# Nanobody variants against a DUF4248 domain-containing protein from Prevotellaceae

Target, a DUF4248 domain-containing protein: MFKIKSYGKSELALLMFPKMSNPNTAQDKLLRWIKKDPSFHHRLVSLGSTKDANDYNPLQVRLIVERFGAPGEYE

Starting nanobody: EVQLQASGGGLVQPGGSLRLSCAASGILVSTYVVSWYRQAPGKQREVVATIDWEGLTNYQDSVEGRFTISRDMAKNTVYLQMNSLKPEDTAVYFCNAFTVSPLILDYWGQGTQVTVSS

Co-folded model of the target and the binder:
């Protein structure tokens, strides 16, 4: 069951793309999805902290899964 | 028809408190991510506090522990309680409602001025 919490960016990407095994490739794919809509990308950036550049905070995770669907559907 | 009406700003001394209100019409605040942003002269607009449709909150580091975002579903209003105010909190504060599904919708209210000065 997928929980809304902080995730590493590659960690979340691997959960969202379960057939991928390379964390960098998965993270790049998720970033490409986010960047398809510049206003979505800008909003996610505005909610982030410079202290945790490798993580999405819980609110960013909420927005990502609301827009693209939650991982945990594969249980 | 969507309107976000921000109010509650004013002049206070350092250490003082203010409560900002964002009264919404045309949308239900319970279905949006609602944020307070602020912008000081010559600076970029920055997010201060956010509450999502499940009640999850997030705060900028500089205000955490001093500011509290909350909402009243019956009044369709989001609040920002600002305590222990500092001169660096001086800015125009804006209310924003944002959602990402099925469409990205992004609504802004007019600002309310907060001035912290001795």
């Amino acid at each position: 069951m997928f929980k809304i919490k902080s995730y590493g960016k590659s960690e979340l990407a691997l959960l969202m793309f379960p057939k991928m095994s390379n964390p960098n490739t998965a993270q790049d794919k998720l970033l490409r999805w986010i960047k398809k809509d510049p206003s979505f990308h800008h909003r996610l950036v505005s909610l982030g902290s410079t202290k945790d550049a490798n993580d999405y905070n819980p609110l960013q995770v909420r927005l990502i899964v609301e827009r693209f669907g939650a991982p945990g559907e594969y249980e | 028809e969507v309107q976000l009406q921000a109010s509650g700003g004013g002049l206070v001394q350092p250490g003082g408190s203010l409560r900002l209100s964002c009264a919404a019409s045309g949308i239900l605040v319970s279905t949006y991510v609602v944020s307070w942003y602020r912008q000081a002269p010559g600076k970029q607009r920055e997010v201060v506090a956010t509450i999502d449709w499940e009640g999850l909150t997030n705060y900028q580091d500089s205000v955490e522990g001093r500011f509290t975002i909350s909402r009243d579903m019956a009044k369709n209003t989001v609040y920002l309680q600002m305590n222990s105010l500092k001169p660096e909190d001086t800015a125009v504060y804006f209310c924003n409602a944002f959602t990402v599904s099925p469409l990205i919708l992004d609504y802004w209210g007019q600002g309310t001025q907060v001035t912290v000065s001795s």

Every structure and every verdict on binding below comes from computer prediction; nothing here has been measured in a laboratory.

## The CDR2 edge facing Leu59 and Arg62

The first variant puts glutamine in place of Asp52 and phenylalanine in place of Leu56, both in the binder's CDR2 (numbering is sequential along each chain). It is predicted to show poorer binding, so the starting design remains the current lead. In that lead, binder Asp52 packs against target Leu59 and Arg62 and forms a salt bridge with Arg62, while Leu56 packs on target Pro58. In the variant the whole binder sits differently: Gln52 only grazes Ser46 and Gly48, and Phe56 rests on Ser49. Glutamine carries no charge to pair with Arg62, which probably contributes, though the two substitutions cannot be separated.

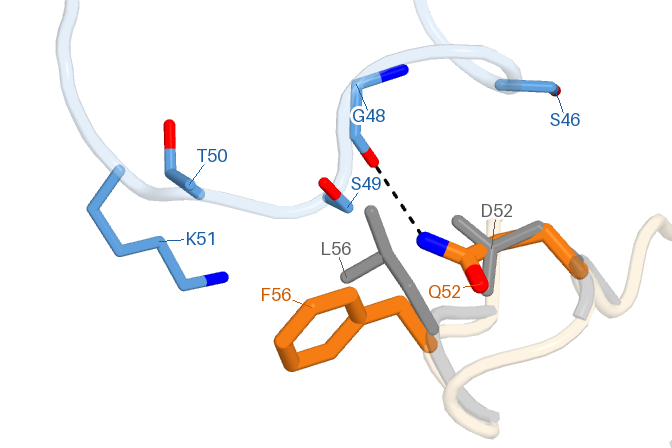
Glutamine in place of Asp52 and phenylalanine in place of Leu56, with the old binder laid onto the new pose and target residues Ser46, Gly48, Ser49, Thr50 and Lys51 drawn; old side chains are gray, new ones orange and target residues blue. These views use one predicted model apiece and draw its polar contacts as dashes; only those that persist from model to model count as bonds in the text.

The next variant carries tryptophan in place of Asp52 and glycine in place of Ser101, a CDR3 residue. The predicted outcome is a large loss of affinity, and the lead stands. Before the change, Asp52 pairs with target Arg62 and Ser101 packs on target Glu66. Afterwards the model settles on no dependable placement, so new contacts cannot be read. Tryptophan is bulky and uncharged, a likely poor substitute for an acid beside an arginine, but glycine may share the blame.

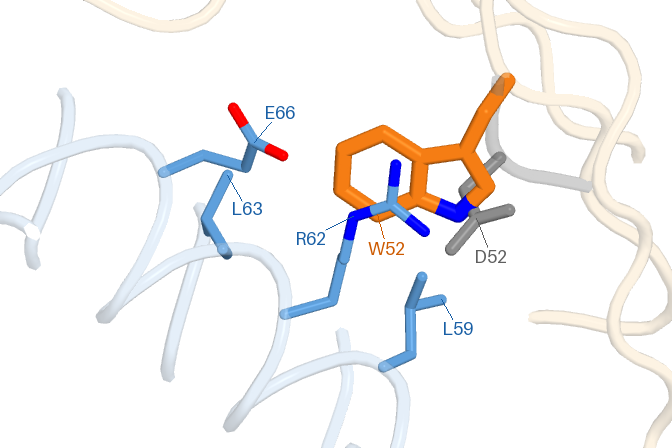
Tryptophan in place of Asp52, shown with target residues Leu59, Arg62, Leu63 and Glu66.

## CDR3 over Arg43 and Leu63

Here lysine takes the place of Val33 in CDR1 and methionine the place of Phe98 in CDR3. The pair is expected to weaken the complex with the target severely, and neither is kept. In the lead, Val33 makes only glancing contact with target Leu59 and Leu63, whereas Phe98 packs firmly on target Phe40, Arg43 and Leu63. The variant has no trustworthy pose. A charged lysine near two leucines and the loss of an aromatic ring are both plausible causes, and nothing here tells them apart.

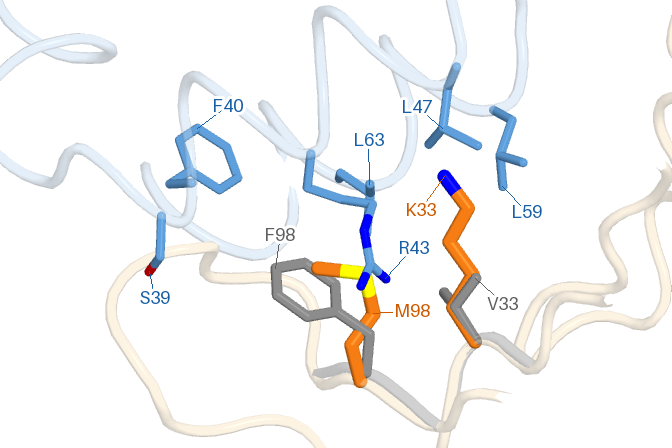
Methionine in place of Phe98 and lysine in place of Val33, with the variant laid onto the earlier design's pose and target residues Ser39, Phe40, Arg43, Leu47, Leu59 and Leu63 drawn.

Introducing arginine in place of Pro102, also in CDR3, is computed to lower binding to the target; the lead is unchanged. Pro102 has no steady target contact, and Arg102 merely brushes target Arg67. Two positive charges near each other are a likely handicap. Elsewhere the binder loses a hydrogen bond from Tyr37 to target Ser46, a salt bridge from Asp61 to target Lys51, and the backbone hydrogen bond from Val100 to target Arg67.

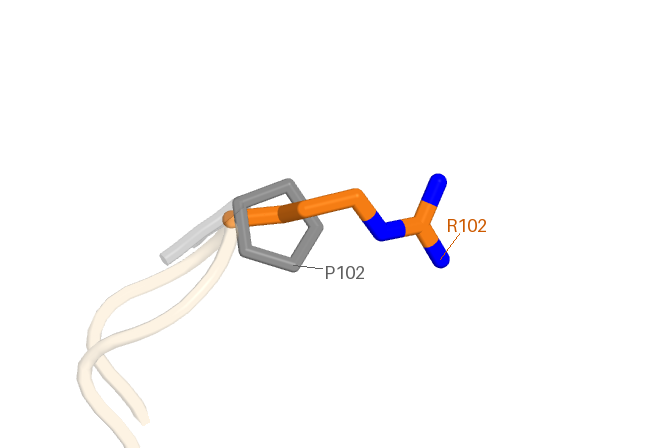
Arginine in place of Pro102, with no target residue close enough to be drawn.

The following variant has serine in place of Asp52 and lysine in place of Asn58, both in CDR2. It is predicted to show far poorer binding, and the lead holds. Asp52 again gives up its salt bridge with target Arg62, and Asn58 its packing on target Leu59. No reliable pose replaces them. Serine is short and neutral, so it probably cannot do the aspartate's job, but the contribution of Lys58 is not isolated.

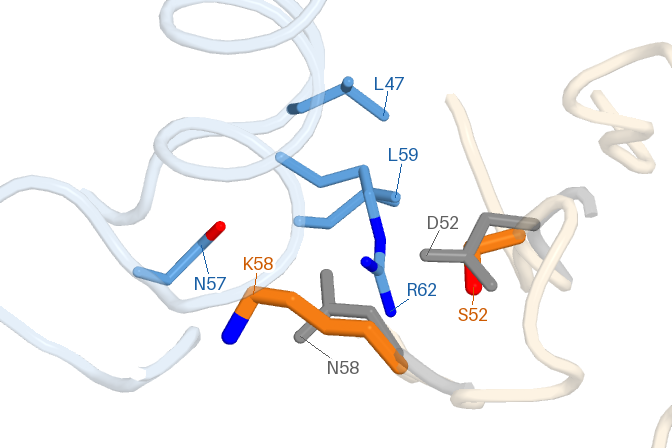
Lysine in place of Asn58 and serine in place of Asp52, with the variant laid onto the earlier design's pose and target residues Leu47, Asn57, Leu59 and Arg62 drawn.

Next come tryptophan in place of Phe98 and aspartate in place of Leu103. The predicted outcome is a gain of affinity, and this variant becomes the current lead, carrying both substitutions forward. Trp98 still packs on target Arg43 and Leu63, though no longer steadily on Phe40. Asp103 lightly touches target Arg67, where Leu103 had no steady contact. The Tyr37 hydrogen bonds to target Arg43 and Ser46 and the Asp61 salt bridge disappear, yet binder Val47 gains packing on Ser46. A larger aromatic surface and an acid near an arginine both look favorable, but their shares are unknown.

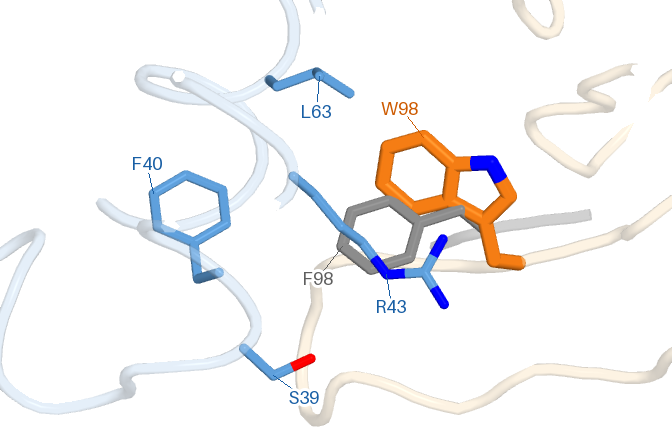
Tryptophan in place of Phe98, shown with target residues Ser39, Phe40, Arg43 and Leu63.

## CDR2 along the Arg62 and Glu66 helix

Serine in place of Trp53, at the heart of CDR2, is expected to weaken the complex with the target, so the lead keeps its tryptophan. Trp53 packs on target Arg62, Leu63 and Glu66; Ser53 reaches none of them steadily. This is a single substitution, so the loss belongs to this position. The likely reason is size: serine is too small to cover the surface the indole ring covers.

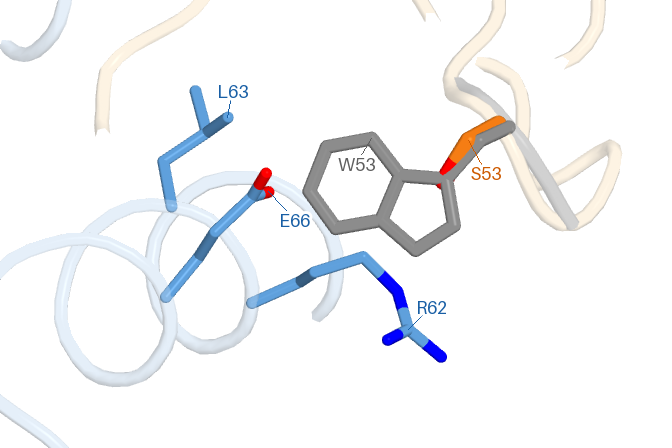
Serine in place of Trp53, shown with target residues Arg62, Leu63 and Glu66.

Introducing threonine in place of Leu28 in CDR1 and lysine in place of Glu54 in CDR2 is predicted to raise binding to the target. Both enter the current lead. Residue 28 has no steady target contact before or after. Glu54 packs on target Arg62 and forms a salt bridge with it; Lys54 keeps the packing but loses the salt bridge, and Val100 stops packing on Arg67. These contacts do not explain the gain, nor do they show which substitution supplies it.

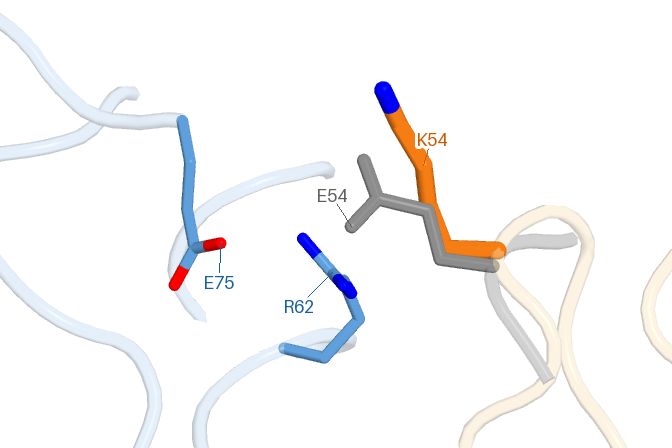
Lysine in place of Glu54, shown with target residues Arg62 and Glu75.

## The CDR3 stretch from Ser101 to Asp106

The variant with aspartate in place of Ser101 is predicted to show much poorer binding, and the lead remains as it was. Ser101 packs on target Glu66, while Asp101 has no steady target contact. Ile104 also loses its packing on target Phe40. Placing a second negative charge near Glu66 is probably unfavorable, and here no other substitution confuses the reading.

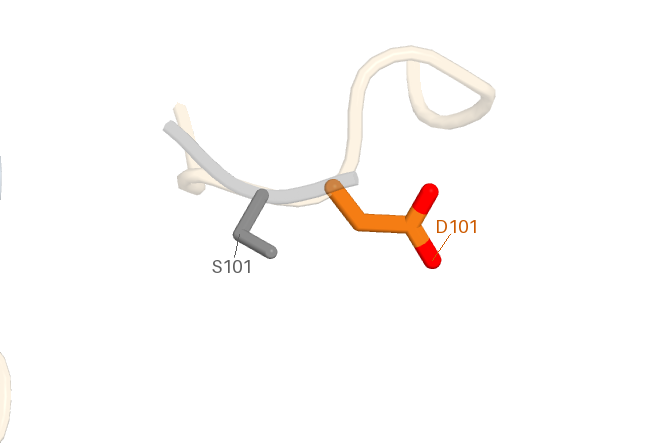
Aspartate in place of Ser101, with the old binder laid onto the new pose and no target residue close enough to be drawn.

Now histidine stands in place of Trp53 and aspartate in place of Trp98. The predicted outcome is a large loss of affinity; both tryptophans stay in the lead. Trp53 had covered target Arg62, Leu63 and Glu66, and Trp98 had covered Arg43 and Leu63. With both replaced, the model finds no convincing pose. Losing two broad aromatic surfaces at once is a reasonable explanation, without assigning the damage to either.

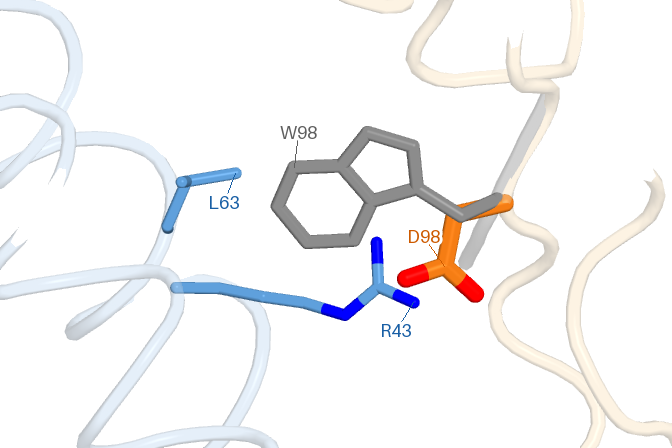
Aspartate in place of Trp98, with the variant laid onto the earlier design's pose and target residues Arg43 and Leu63 drawn.

Proline in place of Ile104 is expected to strengthen the complex with the target, and it joins the current lead. Ile104 packs on target Phe40 and Arg67; Pro104 has no steady target contact. Its neighbors shift instead: Trp98 gains Phe40, and Val100 and Pro102 both pack on Arg67, while Val100 gives up Phe40, Leu63 and its backbone hydrogen bond to Arg67. Proline restricts the backbone, so it may favor a useful loop shape, but the mixed contacts do not prove this.

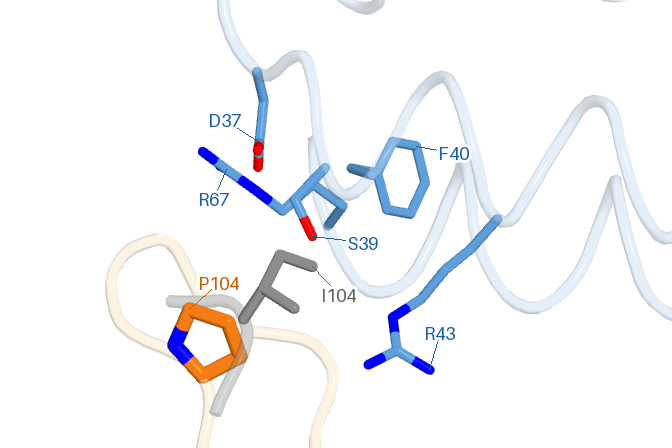
Proline in place of Ile104, shown with target residues Asp37, Ser39, Phe40, Arg43 and Arg67.

Introducing glutamate in place of Lys54 and proline in place of Ser101 is computed to lower binding to the target, so neither is adopted. Glu54 regains the salt bridge with target Arg62, and Pro101 packs on Asp37 and Phe40, where Ser101 had only grazed Asp37 and Arg67. Tyr37 gains a hydrogen bond to Arg43 and Trp53 gains packing on Leu63, though Trp98 loses Phe40. On contacts alone this looks richer, so they do not account for the result.

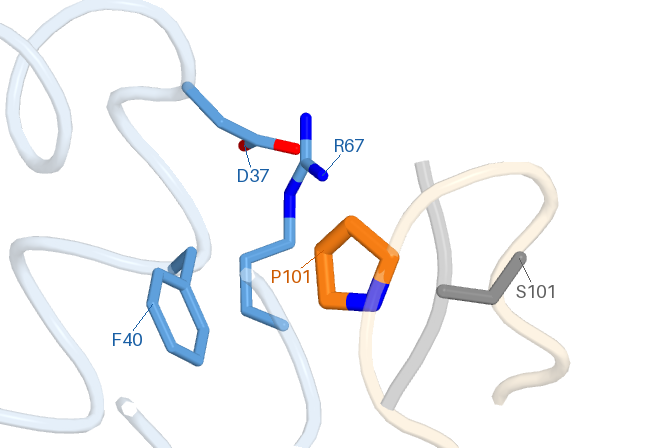
Proline in place of Ser101, shown with target residues Asp37, Phe40 and Arg67.

The variant with phenylalanine in place of Asp106 is predicted to show drastically poorer binding, and the lead is retained. Asp106 forms a salt bridge with target Arg43. Phenylalanine has no charge with which to replace it, the likeliest reason that no dependable pose emerges.

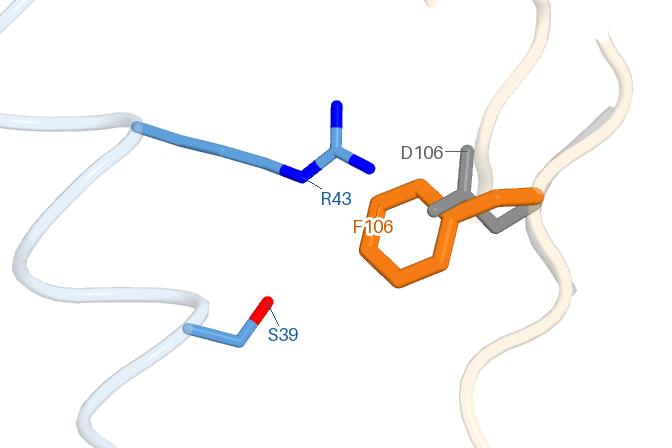
Phenylalanine in place of Asp106, with the variant laid onto the earlier design's pose and target residues Ser39 and Arg43 drawn.

## CDR2 and CDR3 around the helix ends

Next, tryptophan replaces Thr50 and methionine replaces Asn58, both in CDR2. The predicted outcome is a severe loss of affinity, leaving the lead intact. Thr50 packs on target Leu59. Asn58 does too, and its side chain also hydrogen-bonds to Asn57 and to the backbone of Leu47. Methionine cannot make such polar links, and tryptophan may be too large for Thr50's place; with no reliable pose, the two effects stay entangled.

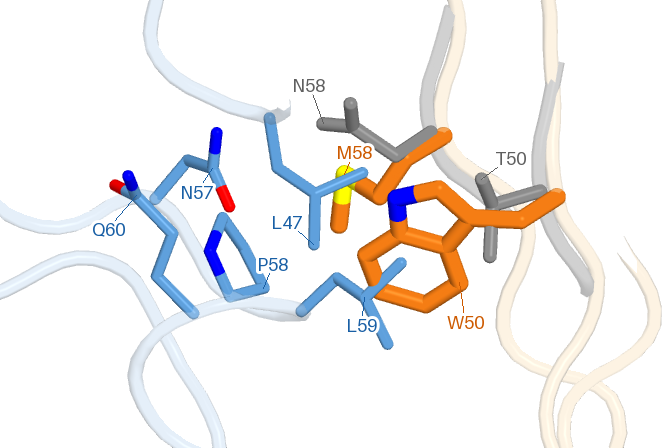
Methionine in place of Asn58 and tryptophan in place of Thr50, with the variant laid onto the earlier design's pose and target residues Leu47, Asn57, Pro58, Leu59 and Gln60 drawn.

Valine in place of Lys54 is expected to weaken the complex with the target, and lysine stays in the lead. Lys54 packs on target Arg62, which Val54 only skims, and Trp98 loses its packing on Phe40. Valine's shorter side chain probably offers too little reach. This single substitution supports lysine over valine here.

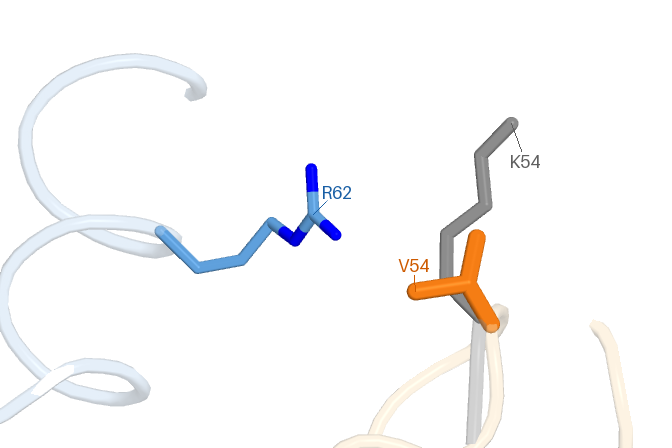
Valine in place of Lys54, shown with target residue Arg62.

Introducing aspartate in place of Trp98 and tryptophan in place of Pro102 is predicted to lower binding to the target greatly; the lead does not change. Trp98 packs on target Phe40, Arg43 and Leu63, and Pro102 on Arg67. The variant adopts another pose, with Asp98 forming salt bridges to Lys29 and Arg32 and packing on Lys36, and Trp102 packing on Lys19. The acid finds positive partners, but apparently not enough to repay the abandoned site.

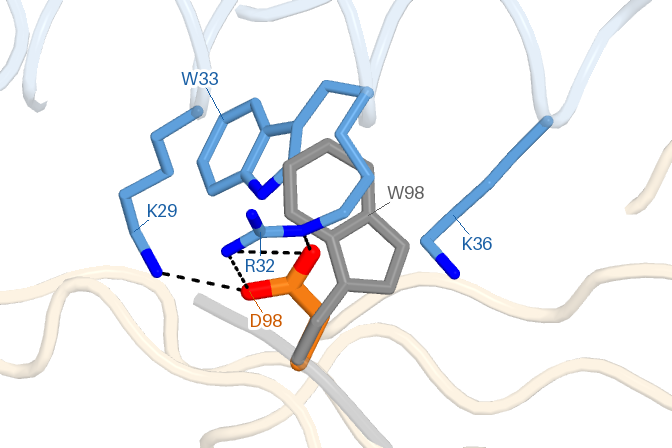
Aspartate in place of Trp98, with the old binder laid onto the new pose and target residues Lys29, Arg32, Trp33 and Lys36 drawn.

The variant with serine in place of Asn58 and glutamine in place of Val100 is predicted to show far poorer binding, and the lead persists. Asn58 holds its hydrogen bonds to target Asn57 and the Leu47 backbone, and Val100 packs on Glu66 and Arg67. No trustworthy pose follows. Serine is shorter than asparagine and glutamine more polar than valine; either could matter.

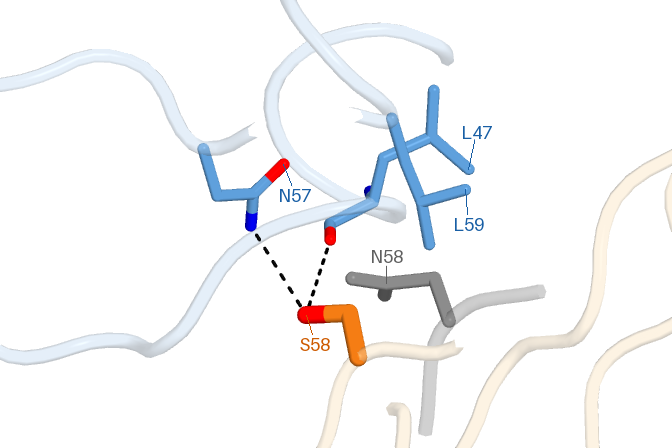
Serine in place of Asn58, shown with target residues Leu47, Asn57 and Leu59.

Last, methionine takes the place of Val100 alone. The predicted outcome is a large loss of affinity, so valine stays. Val100 packs on target Glu66 and Arg67, and the variant yields no confident placement. Methionine is also nonpolar, so greasiness alone is evidently not enough; its longer, more flexible side chain may fit poorly.

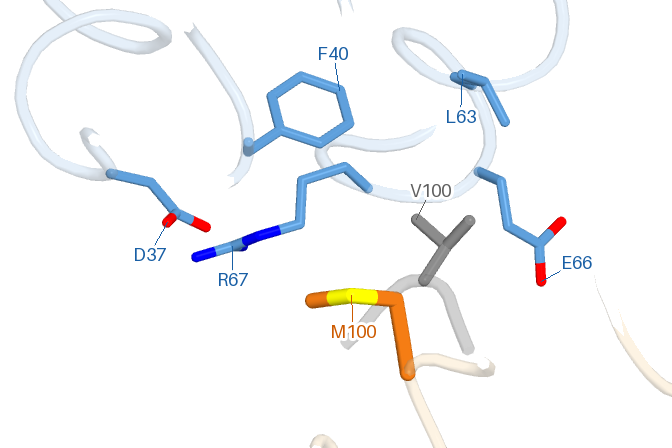
Methionine in place of Val100, with the variant laid onto the earlier design's pose and target residues Asp37, Phe40, Leu63, Glu66 and Arg67 drawn.

## What this target wants from a binder

The best design overall combines Thr28, Lys54, Trp98, Asp103 and Pro104, and is predicted to bind far better than the starting nanobody.

Final nanobody: EVQLQASGGGLVQPGGSLRLSCAASGITVSTYVVSWYRQAPGKQREVVATIDWKGLTNYQDSVEGRFTISRDMAKNTVYLQMNSLKPEDTAVYFCNAWTVSPDPLDYWGQGTQVTVSS

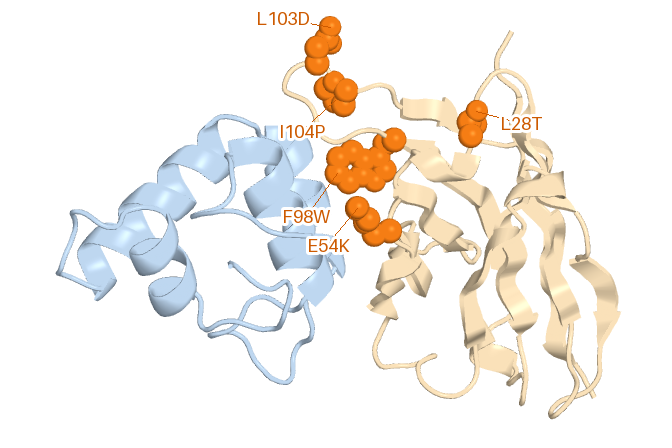
The whole final complex, with the target pale blue, the binder pale orange and the side chains that differ from the start shown as orange spheres.

The predictions favor broad aromatic side chains at binder positions 53 and 98, covering target Arg62 and Glu66 on one side and Phe40, Arg43 and Leu63 on the other. The case for Trp53 over serine is clean; tryptophan over phenylalanine at 98 arrived together with Asp103.

They also favor acids facing the target's arginines: Asp106 toward Arg43, supported by a single substitution, and Asp52 toward Arg62, where every replacement fared worse but always with a companion change. An acid is not welcome everywhere, since aspartate at 101, near Glu66, is predicted to be costly. Lysine at 54 is preferred to valine, while its advantage over glutamate is less certain.

Compact Val100 looks hard to replace, even with another nonpolar residue. Asn58, with its polar links to Asn57 and Leu47, and small Thr50 are best kept, though their replacements were never tested alone. Pro104 helps despite touching little, and arginine at 102, near Arg67, is best avoided. Above all, contact tallies deserve caution: some predicted gains came with lost contacts, and some losses with new ones.